Substitutions in a nanobody against a Sphingomonas lasso peptide biosynthesis B2 protein

The target, the lasso peptide biosynthesis B2 protein from Sphingomonas: MVIWTLLPHLTACLAGEAVILLDLRADRYFRVSARLAPHVRDWFAQGGGAAPAIIAAFLVRSRLVERSDLRQLSARAAPVSIPNAVPHQELAHALPRLGAARLAGEVIGTWLALRTRRLETLLGAHRAQRSALPAGPALAPAMLAAYHRARRLVPIAKNCLLDSLALDRWLGDTAPPRKIVVGVTAEPFLAHCWLQTDGLLLNDHPDHVRRYAPILVV

The starting binder, a nanobody (VHH) of 121 residues: QVQLQESGGGLVQAGGSLRLSCAASGRTDEIKSMGWFRQAPGTEREFVAAIIRSSGRTYYADSVKGRFTISIDKAKNTVYLQMNSLKPEDTAVYYCAAITIDEDYIIDNYWGQGTQVTVSS

Structure prediction before any mutation:
């Protein structure tokens, strides 16, 4: 009996009735056909493994899976609880020139990295860096307020992935463990990205993000 | 490839109306949905409205529900956004978007160049 699992650079989620996959090497999304989606959904729900013949040819032909001797593997996004809270709003003081320069550097550096490096590499590095850190100090709302105030002065258009990565770099070791979450909807297809701790959304609102199904948590 | 061309932007007084158009050309047979996003200076690009090409089902951001109406002419592969009761907060560059799914089920997203909408008091 052949056991199949998602390739390591792939992740998947259920968005309503749809099955959506993200290929981190190609930075592309795939939607499973409506005919196959229930079978693929059931295969994901059991954590992969042996696949019914109806979906096995699809999975192989699409190059989404590899053979495995392991009993059961899954590349589904880890479950994540989407917070209902945002940080308390504080008045931001203007940053000193060195602080503003550092913030601009984080945004520009992240913008450059997104234009020049593969998404898989950037998110892999982020996950490795955050998973290696011990618990940090409590979030300083003033650090968030300073980011948002000074960000308006940087002449690069806001983008959810850019600003999630840049904010994470800005916070560095001065904030609690946090994750970048990519979420999708199926109809219409939308993709969105945000930064969160276990209890707080750092750069978005609960009403906005709850419509998205998490497909990647790093 | 799909190319998108927006038109219909401009300056209008608060309470006024505008109608945006977006014509799709190229491999339009792969288009599954079309829609509109907008971006004001200092904000993230935000979803405005979308329409599913096959069903005609429509979706709206809460901020525009009841004021904006999206529609599609399938024969021309052209989507329209009727914007009524415009507010200064609606001032932004409006981008047309199309979502395609090809024969290999790859989802792609295509964008127009954007059209400026300015709502004055």
């Amino acid at each position: 009996m052949v056991i199949w699992t998602l390739l390591p650079h792939l992740t998947a989620c259920l968005a309503g009735e749809a099955v959506i996959l993200l290929d981190l090497r190609a930075d592309r999304y795939f939607r499973v056909s409506a005919r196959l989606a229930p079978h693929v959904r059931d295969w994901f729900a059991q954590g992969g493994g042996a696949a019914p013949a109806i979906i096995a040819a699809f999975l192989v032909r699409s190059r989404l899976v590899e053979r495995s001797d392991l009993r059961q593997l899954s590349a589904r996004a880890a479950p994540v609880s989407i917070p209902n809270a945002v940080p308390h709003q504080e008045l931001a003081h203007a940053l000193p020139r060195l602080g503003a320069a550092r913030l601009a550097g984080e945004v520009i550096g992240t913008w450059l990295a997104l234009r020049t490096r593969r998404l898989e590499t950037l998110l892999g590095a982020h996950r490795a860096q955050r998973s290696a850190l011990p618990a940090g100090p409590a979030l300083a709302p003033a650090m968030l307020a300073a980011y948002h105030r000074a960000r308006r002065l940087v002449p690069i258009a806001k983008n959810c992935l850019l600003d999630s990565l840049a904010l994470d770099r800005w916070l560095g070791d001065t904030a609690p463990p946090r994750k970048i979450v990519v979420g999708v909807t199926a109809e219409p297809f939308l993709a969105h990205c945000w930064l969160q701790t276990d209890g707080l959304l750092l750069n978005d609102h609960p009403d906005h993000v709850r419509r998205y199904a998490p497909i990647l948590v790093v | 490839q799909v190319q998108l061309q927006e038109s219909g932007g401009g300056l209008v007084q608060a309470g006024g109306s505008l109608r945006l158009s977006c014509a799709a050309s190229g491999r339009t047979d792969e288009i599954k949905s079309m829609g509109w996003f907008r971006q004001a200076p200092g904000t993230e690009r935000e979803f405005v409205a979308a329409i599913i090409r096959s069903s005609g089902r429509t979706y709206y951001a809460d901020s525009v529900k009841g004021r904006f109406t999206i529609s599609i002419d399938k024969a021309k592969n052209t989507v329209y956004l009727q914007m009524n009761s415009l507010k200064p907060e609606d001032t932004a560059v409006y981008y047309c978007a199309a979502i395609t799914i090809d024969e290999d089920y790859i989802i792609d997203n295509y964008w127009g160049q954007g059209t400026q909408v300015t709502v004055s008091s």

Residues are numbered sequentially along each chain, without an antibody numbering scheme. Every structure and every effect on binding here is computed rather than measured.

The site has three parts. The binder's CDR3 lies along the target strand R28 to R31, with binder Y105 and I107 making backbone hydrogen bonds to it. The target loop E187 to L190 meets the binder's CDR2, part of CDR3, and framework residues F37 and F47. Finally, binder Q39, G42 and E44 gather around target K158. Each mutant is made from and compared with the parent, meaning the best design so far.

(1) Y105F removes the hydroxyl from a CDR3 tyrosine that rests against target S33 and pairs its backbone with target R31. Versus the parent, Y105F is predicted to bind about equally well. Phenylalanine makes the same contacts, which suggests that the hydroxyl contributes little. The starting design remains the parent.

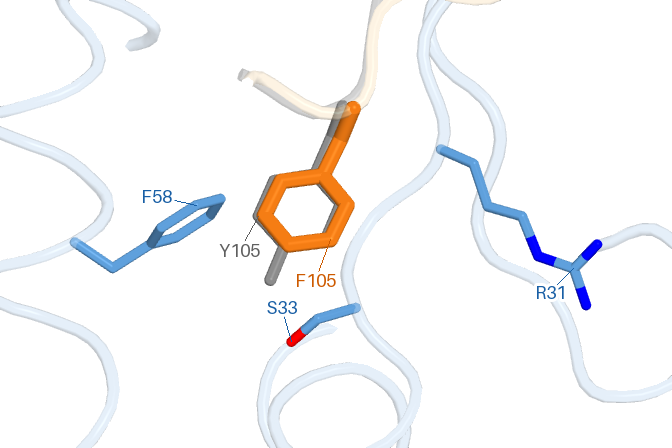
Y105F beside target R31, S33 and F58, with the old side chain in gray, the new one in orange and target residues in blue. These views use one predicted model apiece and draw its polar contacts as dashes; the text counts only contacts that most of the models share.

(2) A50H and I52V in CDR2 come together with Y105E. In the parent, A50 touches target P188, I52 touches target E187 and P188, and Y105 meets target R31 and S33. Once these substitutions are introduced, the modelled interaction strengthens, and this mutant becomes the parent. H50 stays against P188, while V52 reaches only E187. E105 keeps the backbone bond and the S33 contact, and now lies along R31 in a salt bridge. Elsewhere, binder I106 loses target F30, and binder I107 loses R31. The new charge pair is a plausible source of the gain, though this mutant alone cannot apportion credit.

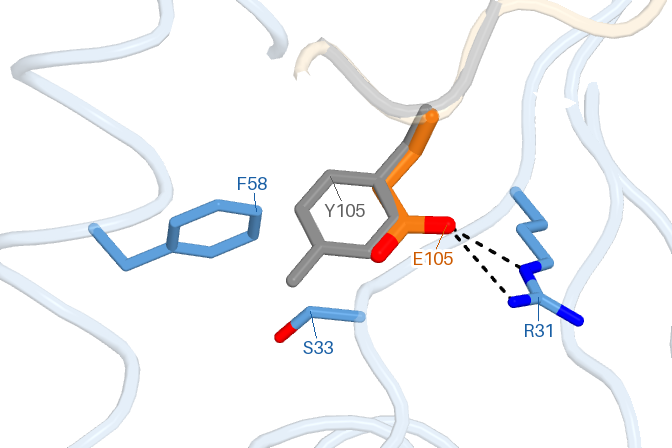
Y105E beside target R31, S33 and F58.

(3) H50K puts a lysine where histidine rests on target P188. After H50K, the predicted affinity is much lower, and the parent keeps H50. The lysine finds no lasting partner, and the nanobody docks differently. A long, charged side chain probably suits the nonpolar proline ring less well than histidine or alanine does.

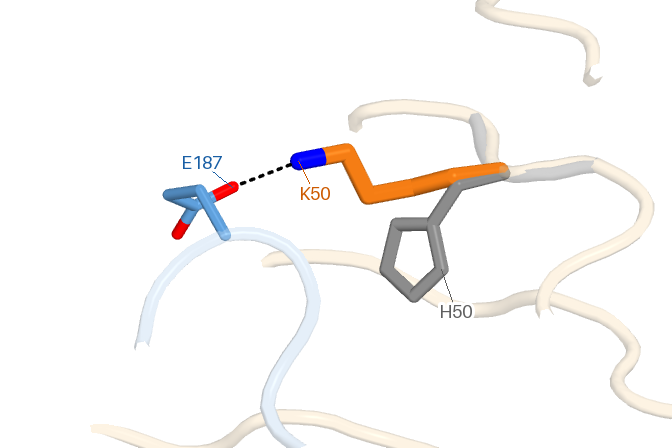
H50K near target E187, with the parent laid onto the mutant's pose.

(4) H50Y, E105W and N109A replace the histidine on target P188, the glutamate paired with target R31, and a CDR3 asparagine that grazes target F189. It would seem from the prediction that they leave affinity far lower, and none is kept. The binder shifts: Y50 meets target A57, W105 lies on R28 and F30 while keeping its backbone bond to R31, and A109 reaches target R35 and L36. Binder G42, V52 and I99 lose their contacts with K158, E187 and F189, respectively. Added bulk and the missing salt bridge may both contribute.

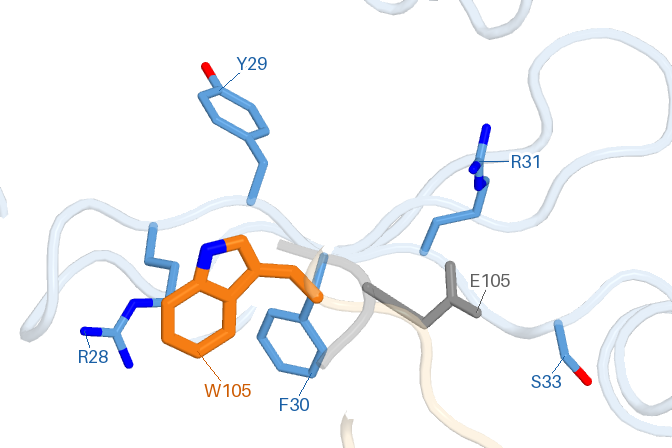
E105W beside target R28, Y29, F30, R31 and S33.

(5) I107Y enlarges a CDR3 residue that bonds to the backbone of target Y29 and nestles among target Y29, F30 and F189. By the model's reckoning, the I107Y mutant is about as good a binder as the parent. Tyrosine preserves those contacts and also reaches target I20 and R31. This largely hydrophobic patch seems to have room for a ring, but extra contacts need not mean extra affinity. I107 stays.

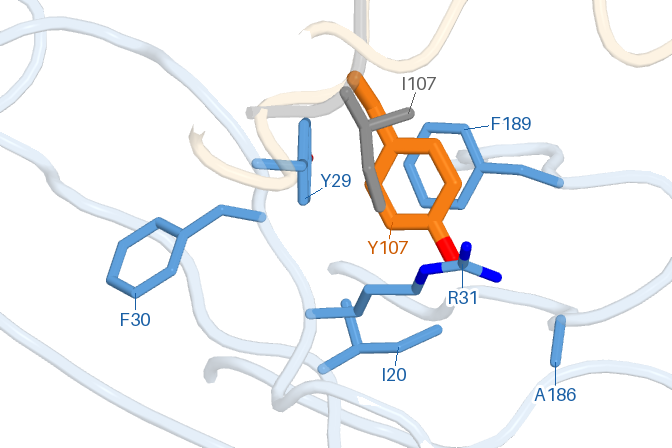
I107Y among target I20, Y29, F30, R31 and F189.

(6) R57L, I101T and I106V alter a CDR2 arginine that forms a salt bridge with target E187, and CDR3 isoleucines that touch target R31 and R28, respectively. Versus the parent, this mutant is expected to bind far worse, and it is set aside. It cannot be placed reliably on the target, so its contacts are unknown. Losing a charge pair while trimming nonpolar side chains could explain the result, but the effects cannot be separated.

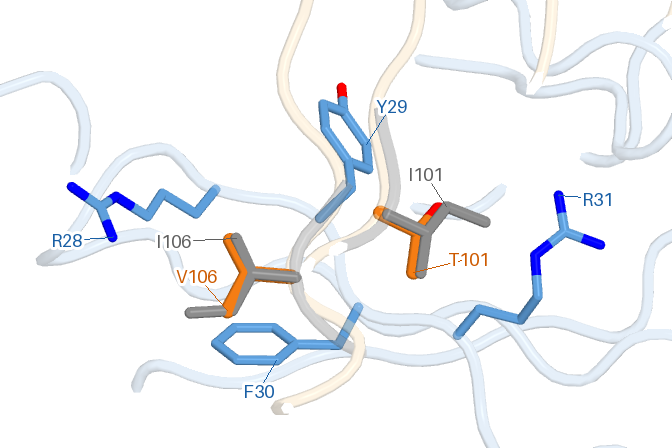
I106V and I101T along target R28, Y29, F30 and R31.

(7) Y59S, E105W and I106E come together. In the parent, CDR2 residue Y59 hydrogen-bonds to target E187 and covers E187 and P188, E105 pairs with target R31, and I106 leans on target R28. After these substitutions, the computed affinity is much lower, so the parent stands. W105 spreads over target R31, V32, S33, L36 and F58, and E106 gains a salt bridge to R28. However, S59 has no stable contact, the salt bridge to R31 is gone, and several other contacts rearrange. The new interactions apparently fail to repay those lost.

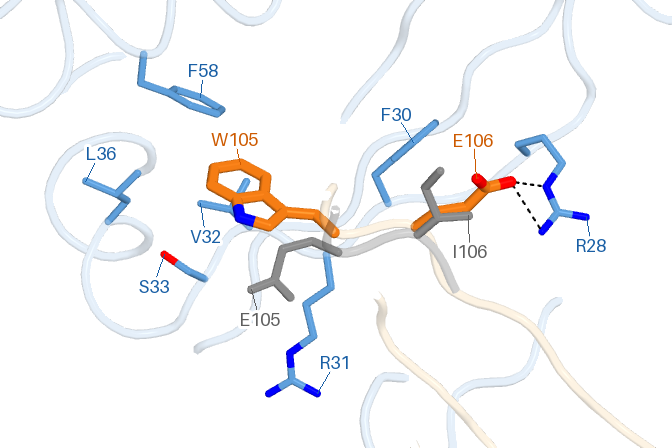
E105W and I106E with target R28, F30, R31, V32, S33, L36 and F58.

(8) D108E lengthens a CDR3 aspartate that has no consistent contact with the target. Once D108E is introduced, the predicted interaction weakens sharply, and D108 is retained. No dependable binding geometry emerges. The parent's contacts do not explain why a single added methylene group should matter so much.

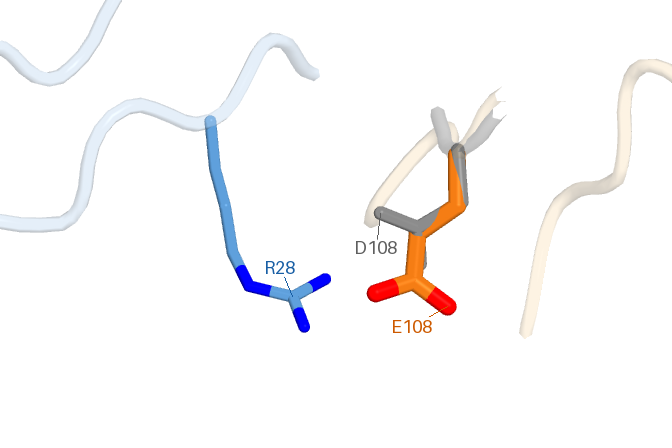
D108E near target R28, with the mutant laid onto the parent's pose.

(9) V52T, Y59F and I106P change the valine against target E187, the tyrosine hydrogen-bonded to that same glutamate, and the isoleucine on target R28. It would seem that they leave the modelled affinity far lower, and none is carried forward. The binder's placement becomes uncertain. Phenylalanine lacks the hydrogen-bonding hydroxyl, and proline could distort the CDR3 backbone where it pairs with the target strand, but no substitution can be singled out.

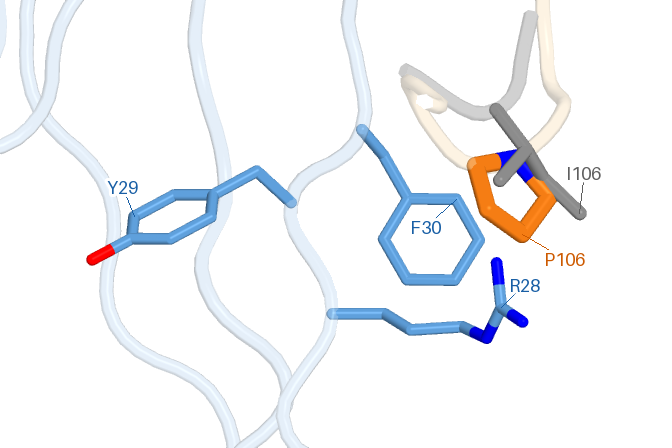
I106P beside target R28, Y29 and F30.

(10) E105Y restores the original tyrosine in place of the glutamate that pairs with target R31 and touches S33. By the model's reckoning, the E105Y mutant is a much weaker binder than the parent, so E105 stays. Tyrosine keeps the backbone bond and the S33 contact but gives up the side-chain interaction with R31, and binder V52 slips off target E187. Because this substitution comes alone, it supports the idea that E105 drives much of the gain in mutant 2, probably through its salt bridge.

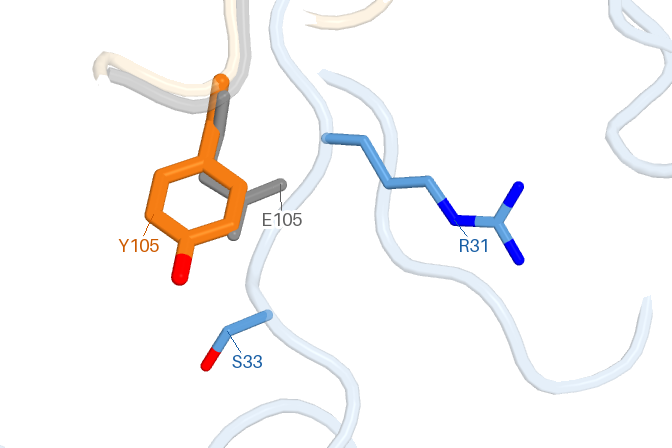
E105Y beside target R31 and S33.

(11) V52I restores the original isoleucine where valine touches only target E187. After V52I, the predicted affinity is higher. The extra carbon lets I52 reach target P188 as well, which likely gives a snugger fit against the loop. This mutant becomes the parent, carrying H50 and E105 with it. The valine appears to have been a passenger in mutant 2: a favorable combination can hide an unfavorable member.

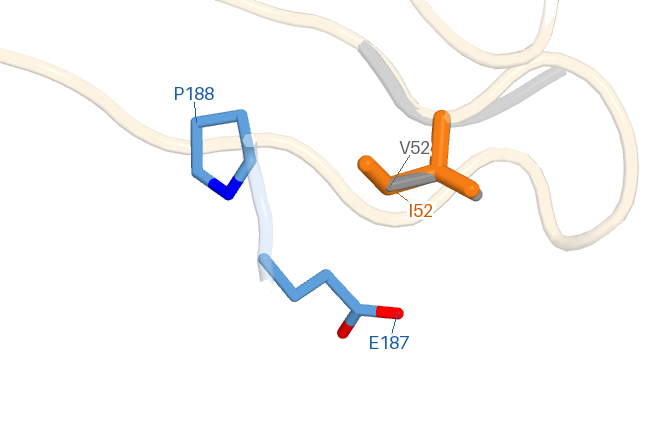
V52I beside target E187 and P188.

(12) I107T puts a smaller, polar side chain where isoleucine sits among target Y29, F30 and F189. It would seem that I107T leaves the computed affinity much lower, and the parent is unchanged. The model finds no convincing way to dock this mutant. Threonine probably covers too little of the aromatic patch while bringing a hydroxyl into nonpolar surroundings.

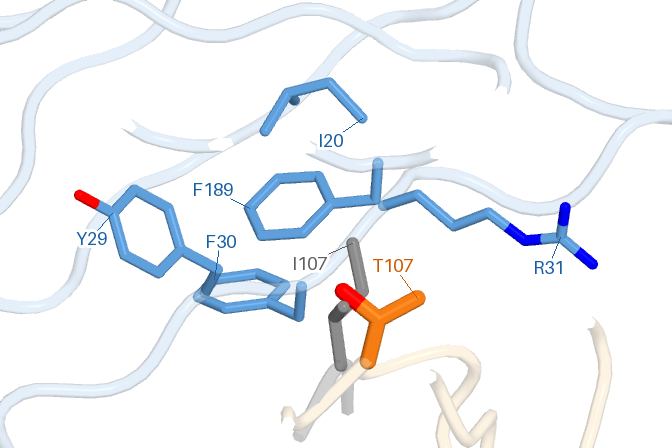
I107T laid onto the parent's pose, with target I20, Y29, F30, R31 and F189.

(13) H50Y, Y59Q and I101L replace the histidine on target P188, the tyrosine on target E187 and P188, and the isoleucine on target R31. By the model's reckoning, this mutant is a far weaker binder than the parent, and it is dropped. The nanobody adopts another orientation, in which neither Y50 nor Q59 holds a contact and L101 only brushes target S33. Both mutants containing H50Y move the binder, which may mean that tyrosine is too large there, although each carries other substitutions.

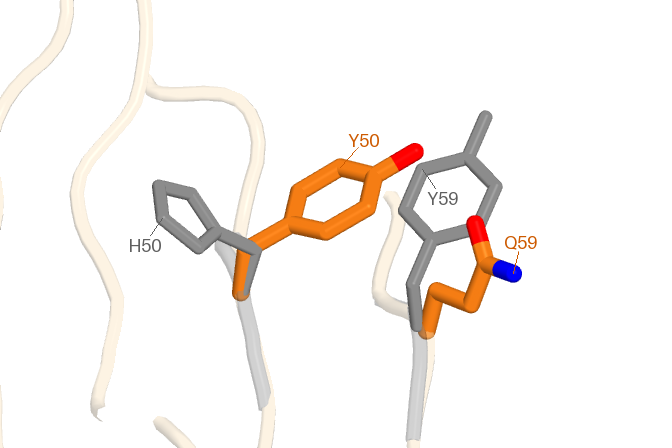
Y59Q and H50Y, with the parent laid onto the mutant's pose.

(14) I107D introduces a negative charge at the isoleucine lying against target Y29, F30 and F189. Versus the parent, I107D is predicted to bind far worse, and it is not kept. No trustworthy structure of the complex results. A carboxylate is costly to remove from water, and these aromatic residues presumably offer little in return.

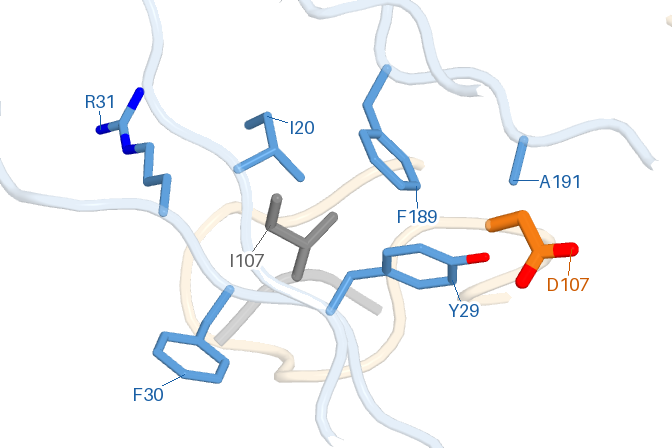
I107D laid onto the parent's pose, with target I20, Y29, F30, R31, F189 and A191.

(15) Y59K, E105D and I106Q change the tyrosine on target E187 and P188, the glutamate paired with target R31, and the isoleucine on target R28. Once they are introduced, the modelled interaction weakens greatly, so the parent stands. K59 only skims the loop, and D105 keeps the backbone bond without the salt bridge. Q106 touches R28 and F30, and binder D108 gains a salt bridge to R28, while binder F47 loses target L190. Aspartate may be too short to stand in for glutamate, though the other substitutions confound that reading. Note that placing lysine near E187 does not by itself create a charge pair.

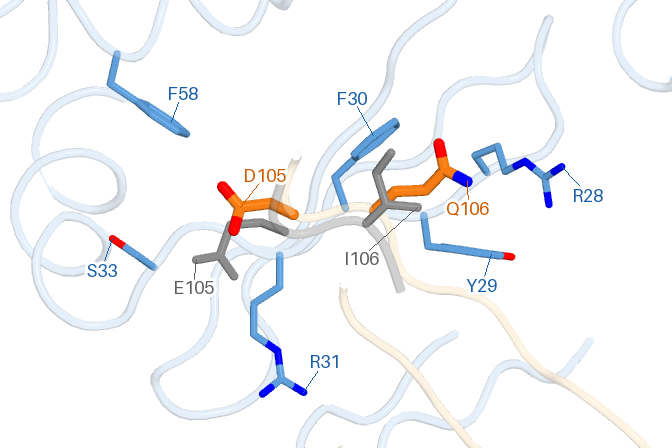
E105D and I106Q with target R28, Y29, F30, R31, S33 and F58.

(16) E105Y again replaces the glutamate paired with target R31, now in the parent that carries I52. After E105Y, the expected affinity is much lower, and E105 is retained. The backbone bond and S33 contact survive, and binder I107 gains a contact with R31, but the salt bridge is lost. This time position 52 keeps its contacts, which points more firmly to the glutamate's hold on R31 as the reason.

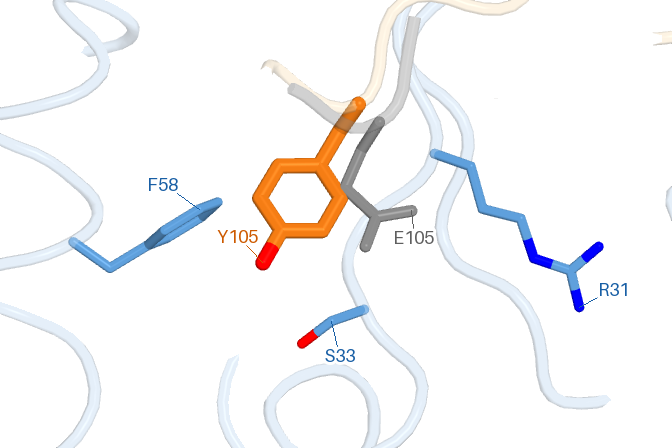
E105Y beside target R31, S33 and F58.

(17) Y59M puts a flexible, nonpolar side chain in place of the tyrosine that covers target E187 and P188 and hydrogen-bonds to E187. It would seem that Y59M leaves the predicted affinity lower, so Y59 stays. Methionine still touches P188 but no longer engages E187. Tyrosine probably serves this loop in two ways, with a ring for nonpolar contact and a hydroxyl for the glutamate.

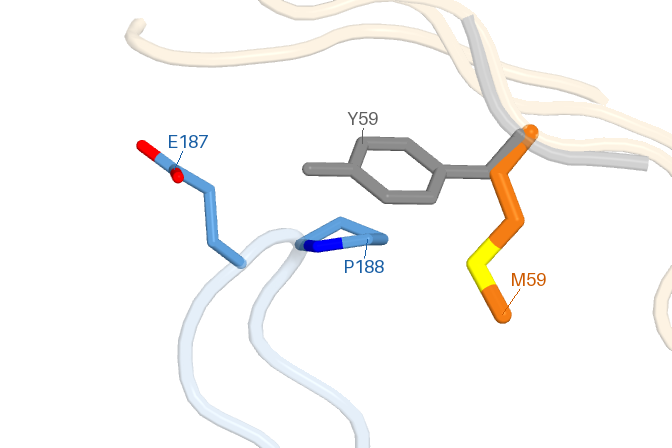
Y59M beside target E187 and P188.

(18) I107V removes one carbon from the isoleucine among target Y29, F30 and F189. By the model's reckoning, the I107V mutant is a much weaker binder than the parent, and it is discarded. Its position on the target is left unresolved. Since valine is nonpolar, polarity alone cannot account for the results at 107. Isoleucine and tyrosine are tolerated while valine, threonine and aspartate are not, which suggests that the side chain must be large enough to fill the patch.

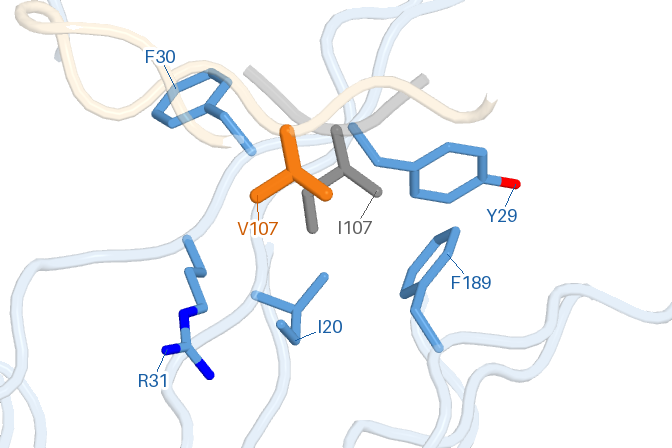
I107V among target I20, Y29, F30, R31 and F189.

The best design overall is mutant 11: QVQLQESGGGLVQAGGSLRLSCAASGRTDEIKSMGWFRQAPGTEREFVAHIIRSSGRTYYADSVKGRFTISIDKAKNTVYLQMNSLKPEDTAVYYCAAITIDEDEIIDNYWGQGTQVTVSS

It differs from the start only by A50H and Y105E. It is predicted to bind far better than the starting design, and its interface is modelled with confidence.

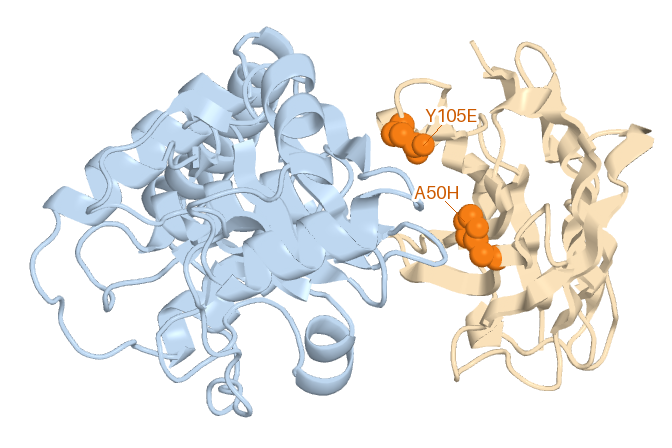
The final complex, with the target in pale blue, the binder in pale orange and the side chains that differ from the start as orange spheres.

Along the target strand, the predictions favor a CDR3 that makes backbone bonds from positions 105 and 107 to target R31 and Y29. The clearest preferences are for glutamate at 105, to pair with R31, and a sizeable hydrophobic side chain at 107, where isoleucine and tyrosine do about equally well. Binder I101 and I106 lie against target R31 and R28, though neither is tested alone.

At target E187 and P188, the predictions favor isoleucine over valine at binder position 52, and a hydrogen-bonding tyrosine at 59. Binder R57 supplies a salt bridge and H50 rests on the proline, but the separate benefits of R57 and of A50H are not established. The framework contacts, F37 and F47 on target L190 and Q39, G42 and E44 around target K158, are present in both the starting and final designs, and these residues are never substituted.

The predictions disfavor lysine at binder position 50, small side chains at 107, glutamate at 108, and giving up either the E105 salt bridge or the Y59 hydrogen bond. Even a seemingly conservative substitution can be costly in these models, and a mutant that touches more of the target is not necessarily predicted to bind it better.